A minibinder for a DUF4440 domain, mutation by mutation

The target was a DUF4440 domain-containing protein from Pseudomonadota: MFRIFVACLLTAVLSSAHASTAADTDALKAIIADVASGWERGDGAPFRKHFLDFDGARYIEGGGQNVGLNDLVQRHVEPEKDALEFLKLDFANVQIHFEGGFAWAIADTRIKGKVRKTGNEFDHSGYETFLFSKVGDTWKVVHTHSSSRPYKAVPAPK

The starting design was a helical minibinder of 77 residues: MTKEEKKIKALEETLDEHAENPDVALRLIRFYRSDVEFELEYVDPDEKEKIAELKKALKKLDKLAEKYDKKWRKENA

Modelled complex:
Amino acid sequence: MFRIFVACLLTAVLSSAHASTAADTDALKAIIADVASGWERGDGAPFRKHFLDFDGARYIEGGGQNVGLNDLVQRHVEPEKDALEFLKLDFANVQIHFEGGFAWAIADTRIKGKVRKTGNEFDHSGYETFLFSKVGDTWKVVHTHSSSRPYKAVPAPK
Amino acid sequence: MTKEEKKIKALEETLDEHAENPDVALRLIRFYRSDVEFELEYVDPDEKEKIAELKKALKKLDKLAEKYDKKWRKENA
Repeated sequence: MFRIFVACLLTAVLSSAHASTAADTDALKAIIADVASGWERGDGAPFRKHFLDFDGARYIEGGGQNVGLNDLVQRHVEPEKDALEFLKLDFANVQIHFEGGFAWAIADTRIKGKVRKTGNEFDHSGYETFLFSKVGDTWKVVHTHSSSRPYKAVPAPK
Repeated sequence: MTKEEKKIKALEETLDEHAENPDVALRLIRFYRSDVEFELEYVDPDEKEKIAELKKALKKLDKLAEKYDKKWRKENA
């Protein structure tokens, strides 16, 4: 009896992990694209849809942070649109890793924008890490961390 | 005023007029600070006046960041 129970548990775990990888990769990439679009539009809906709302959630960029999903949306995502004429955020070379019901992704970033009042433009490249947890049948973002610096388009040496 | 001083003054006015929002302000300040640091990395070492201008801009941006970081901490305490 004990050997049968152990075998059943191992089979179920292996079958679940094997069956989820390809569809889950597509789902995580779709979430990442929707997040980029949310930032570009100043639209909180993609964040409220895809992010897990829990005590202790933190979203970090360049040493700054938002604490909690509502804070991220209402104090950063939505009001930033008023300060910028445009924002363009691209995620590229997305590398995704799975460990059971947890996943992480690392992406290259390119973020460009223009400050509405000053006309100052920025063009930065960098990296972003996304952490995901599977809740039921749905993947949720549980953490993000990014850093960037000015895009190095090659100044010629003097 | 130097070019960098004009840019910082315009940034201050933008932040004061539209964004009593420290999260947006801190991101904009950080990006501009990164641009100044990048320019310092690649400036010709013989351009002494330009180097001094850029270093002065970093000090002003650090003061702005401190102002909005205090505001962020009060509003998120």

The site combined a polar patch on the target (E61, Q65, N66, D71, R75, H76, E80), a more hydrophobic surface (I111, F122, H124, P150) and a loop carrying K117 and T118. The binder's second helix crossed the first two regions, its first helix lay by the loop, and its third reached target Q65, V67 and R75. All structures and effects described here were predicted by computer, and none was measured.

Step 1 was D35->S, at a binder aspartate that formed a hydrogen bond with target H124. Predicted affinity fell sharply, and the variant could not be placed reliably on the target. Serine is shorter and uncharged, so it probably could not replace the carboxylate as the histidine's partner.

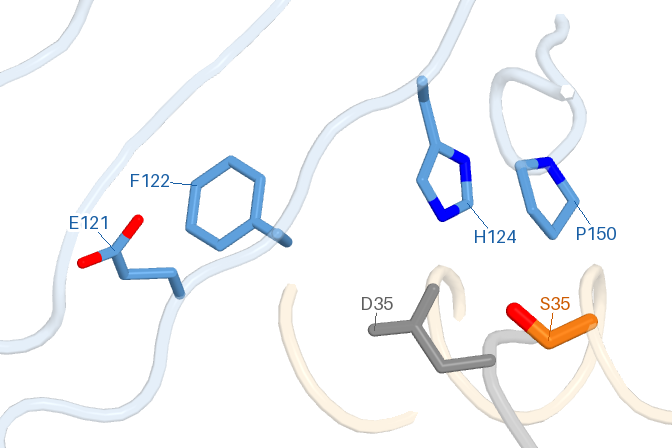
D35->S near target F122, H124 and P150, with the old side chain gray, the new one orange and target residues blue. These views use one predicted model apiece and draw its polar contacts as dashes; the text follows the consensus of the predictions, so the two can differ.

Step 2 combined L11->P/N21->Q/P22->D. Binder L11 had grazed target T118, N21 had rested against target P79, and P22 had only brushed target R75. The variant was expected to be a much weaker binder, and its position on the target was uncertain. A proline inside the first helix and the loss of one at the start of the second could each disturb the fold, but their effects could not be separated.

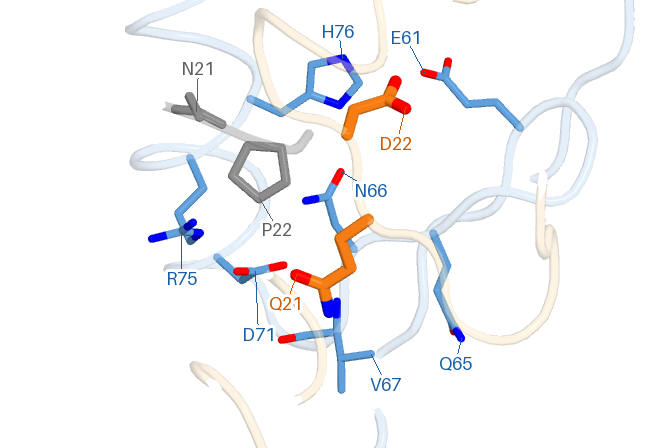
N21->Q and P22->D, overlaid on the earlier design's pose, near target N66, D71, R75 and H76.

In step 3, F31->W enlarged a binder ring that lay against target I111, F122 and H124. Predicted affinity hardly moved, and phenylalanine was retained. Tryptophan met the same three residues, while binder R30 lost its salt bridge to target E61. The surface apparently had room for the larger ring but offered no net reward for it.

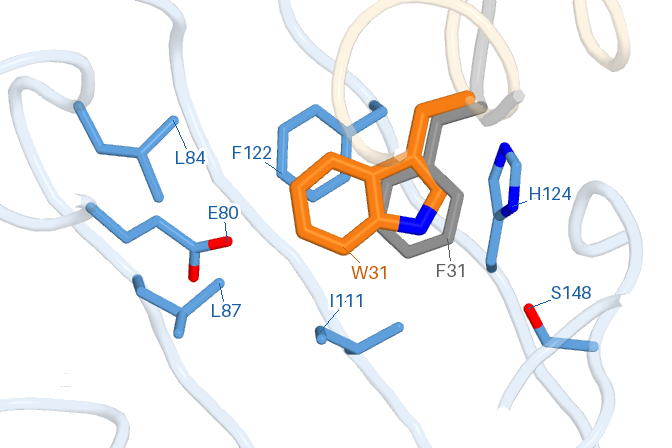
F31->W beside target I111, F122 and H124.

Step 4 tested L11->E alone, at the first-helix leucine that lightly touched target T118. This was predicted to impair binding severely, and no dependable pose emerged. So slight a contact does not explain the loss; the leucine may also have helped hold the binder's helices together.

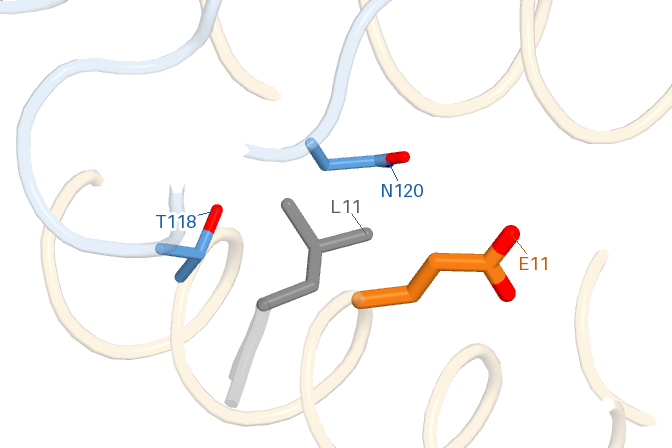
L11->E near target T118 and N120.

Step 5, R30->Q, replaced a binder arginine that lay against target E61 and G62 and formed a salt bridge with the former. The variant scored below the best design so far, still the starting one, and its placement was uncertain. Glutamine can donate hydrogen bonds, but it probably lacked the charge and reach to pair well with the glutamate.

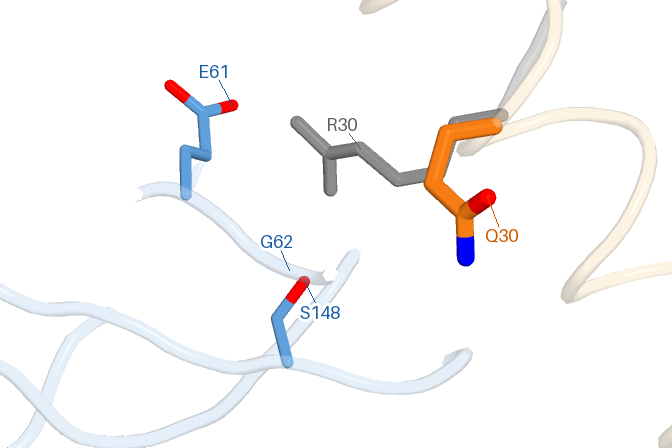
R30->Q near target E61 and G62.

Step 6 was D23->G. This binder aspartate had a hydrogen bond to target N66, a salt bridge to R75 and contact with H76, but it also sat close to the target's negatively charged D71. Predicted affinity rose, making this the best design so far. Glycine formed a backbone hydrogen bond to target H76, while binder H18 settled against target P79 and binder P22 against target R75. Relief from the repulsion between like charges plausibly outweighed the lost bonds.

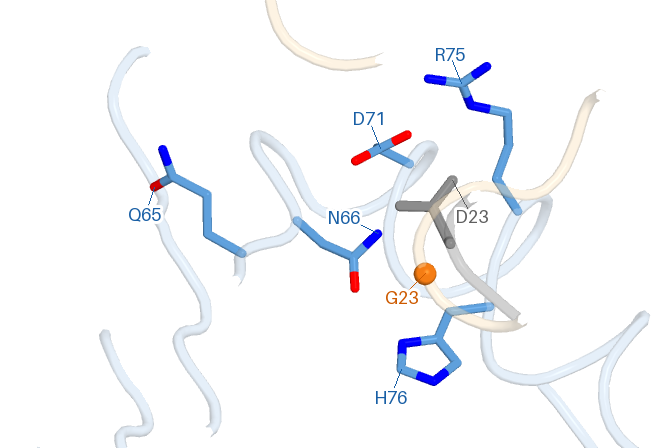
D23->G among target N66, D71, R75 and H76.

Step 7 introduced A10->Y where a small binder side chain sat against target T118. The result scored far below the G23 design, with no trustworthy arrangement of the two proteins. The tyrosine ring was probably too large for the gap between helix and loop.

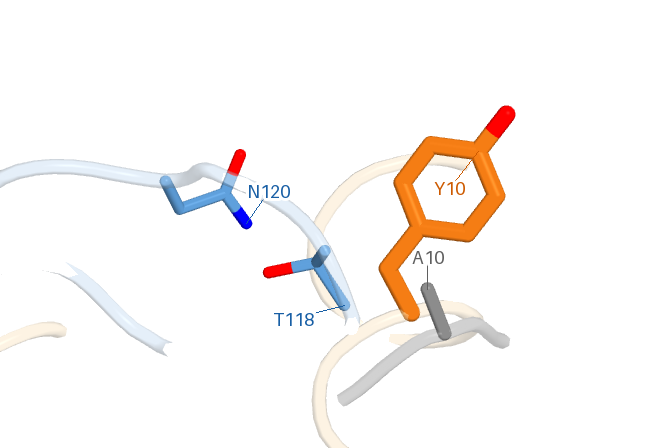
A10->Y near target T118 and N120.

Step 8 returned to the binder leucine at the edge of target T118 with L11->W. Predicted affinity dropped steeply, and the binder found no well-defined position. Since a bulky hydrophobic residue fared as poorly as a charged one, the position seemed to require a particular size or shape.

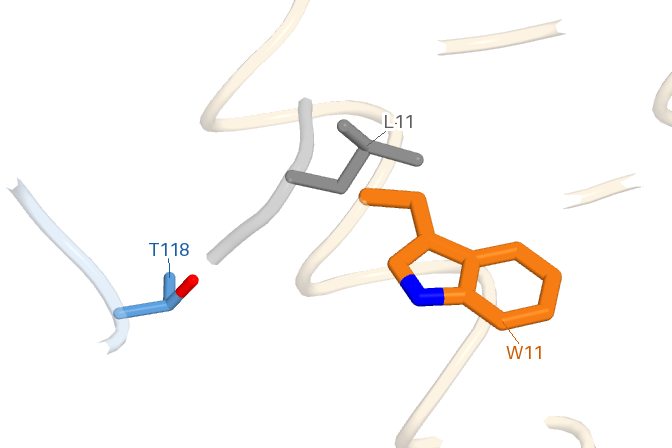
L11->W beside target T118.

In step 9, L28->I altered a second-helix residue of the binder that made only glancing contact with target A83, L84 and V115. The variant was expected to be a far weaker binder. Isoleucine did lie against V115, and binder H18 shifted from target P79 to D82. These contacts hardly account for the loss, though isoleucine branches next to the backbone and may have fitted the helix poorly.

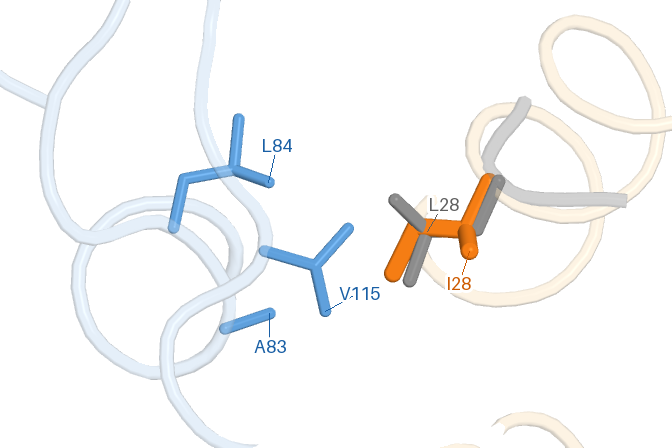
L28->I near target A83, L84 and V115.

Step 10, G23->N, put a side chain back where the binder's glycine had a backbone hydrogen bond to target H76. The mutation was predicted to improve binding and was carried forward. Asparagine formed hydrogen bonds to target N66 and the backbone of Q65, and lay against H76; binder H18 moved from target P79 to D82. Asparagine is close to aspartate in shape, so it likely restored the polar fit without bringing a negative charge back beside target D71.

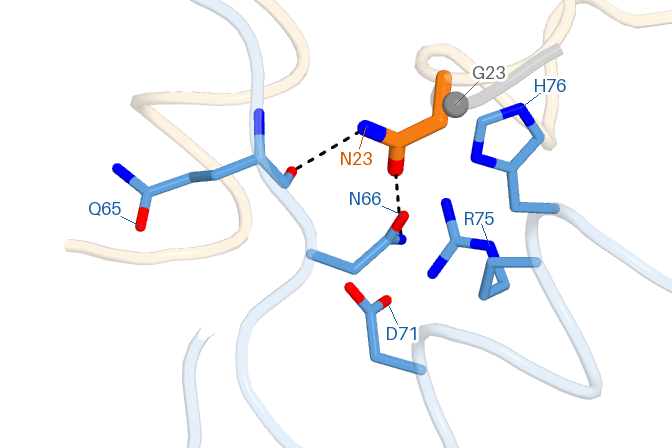
G23->N among target Q65, N66, D71 and H76.

Step 11 joined T14->L/F31->M/E75->Q. Binder T14 had skimmed target A83, V115, K117 and T118, F31 had covered target I111, F122 and H124, and binder E75 had formed a salt bridge with target R75. The variant scored above the N23 design in predicted binding, and all three mutations were kept. L14 rested on target A83, M31 retained F122 and H124, and Q75 stayed against the target arginine without the charge pairing. Binder L11 and L28 also drew closer to target T118 and V115, respectively. Snugger hydrophobic packing may have been responsible, but no single mutation could be credited.

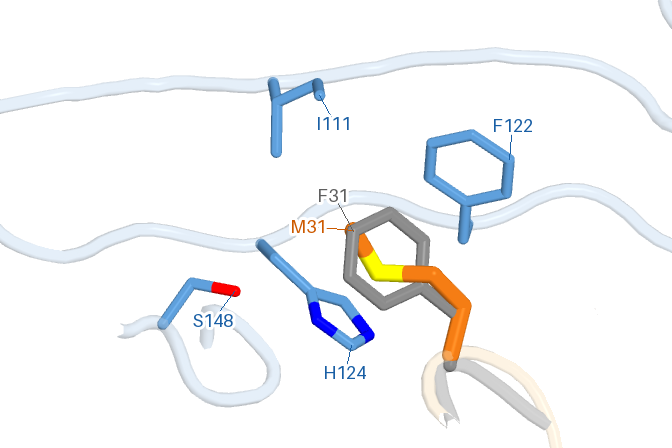
F31->M near target I111, F122 and H124.

Step 12 was H18->M, at a binder histidine in contact with target D82 and A83. Predicted affinity fell a long way. Methionine kept only A83, while binder L14 lost its own contact with that residue and binder N21 left target R75. The polar ring probably suited the neighbouring target aspartate better and helped keep the first helix seated.

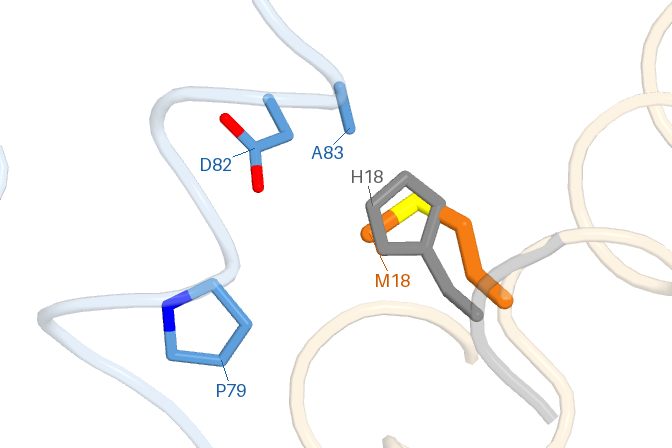
H18->M near target P79, D82 and A83.

In step 13, S34->A removed the hydroxyl from a binder residue lying against target P150. Predicted binding was essentially unchanged, and serine stayed. Alanine made the same contact, suggesting that the hydroxyl contributed little.

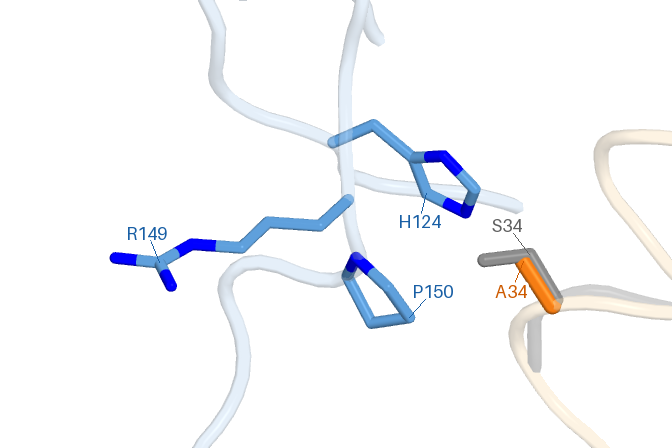
S34->A near target H124, R149 and P150.

Step 14 tried N21->Y in the loop between the binder's first two helices, where asparagine touched target R75 and P79. The variant was expected to be a weaker binder than the best design so far. Tyrosine reached the same two residues, so the contacts gave no clear reason. Asparagine often caps the start of a helix, and that role may have been lost.

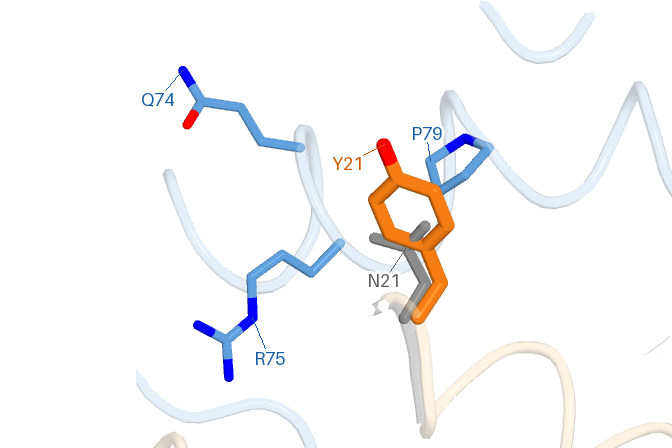
N21->Y near target Q74, R75 and P79.

Step 15 was A10->G/D16->E/N21->Y. Binder A10 had sat against target T118, D16 had no consistent target partner, and N21 had met target R75 and P79. Together these were predicted to impair binding greatly. Y21 kept both partners and E16 found none, but G10 only grazed target T118 and binder L11 lost touch with it. The drop exceeded that of N21->Y alone, pointing to one or both added mutations. Glycine, which removes a methyl group and loosens helices, was the likelier cause, though it was not tested separately.

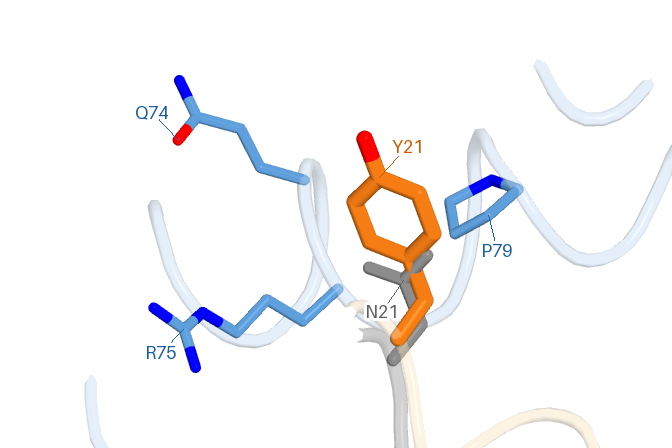
N21->Y, one of this step's three mutations, near target Q74, R75 and P79.

Step 16, L11->I, swapped the binder leucine resting against target T118 for its isomer. In predicted binding, the variant scored far below the best design so far. Isoleucine made no lasting target contact, and binder L14 and N21 lost target A83 and R75, respectively. Along with the glutamate and tryptophan results, this suggested that leucine's exact shape helped position the first helix.

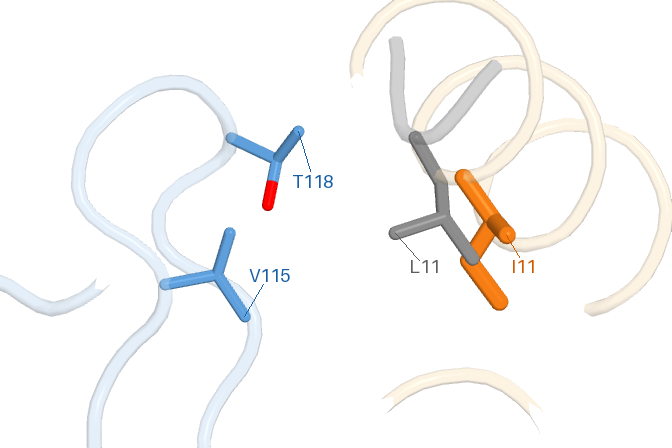
L11->I near target V115 and T118.

The best design overall came from step 11 and differed from the start by T14->L/D23->N/F31->M/E75->Q. It had a confidently modelled interface and was expected to be a much stronger binder than the starting design. Its sequence was: MTKEEKKIKALEELLDEHAENPNVALRLIRMYRSDVEFELEYVDPDEKEKIAELKKALKKLDKLAEKYDKKWRKQNA

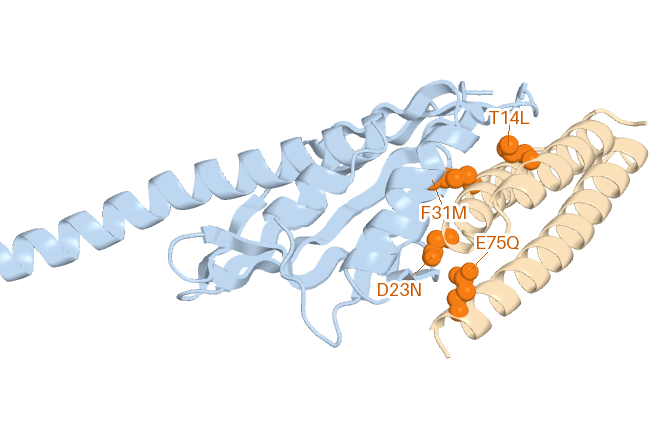
The final complex, with the target pale blue, the binder pale orange and the side chains that differ from the start as orange spheres.

At the target's polar patch, the predictions favored a neutral hydrogen-bonding residue at binder position 23, with asparagine ahead of glycine and glycine ahead of aspartate. They also favored arginine at binder position 30 to meet target E61. Binder R27, paired with target E61 and E80, and W72, against target Q65 and V67, contributed contacts too, but were never varied.

Around target F122 and H124, the modelled interface called for aspartate at binder position 35 and accommodated several hydrophobic side chains at 31. Either serine or alanine served at binder position 34, beside target P150. Elsewhere the preferences were narrow: binder A10 and L11 at target T118, H18 at target D82 and A83, L28 at target V115, and N21 at target R75 and P79. Binder L14, M31 and Q75 were supported only as a set.

The predictions argued against placing a negative charge beside target D71, crowding target T118 with large rings, removing the charged partners of target E61 and H124, and replacing binder L11 or L28 even with isoleucine, however light their contacts looked.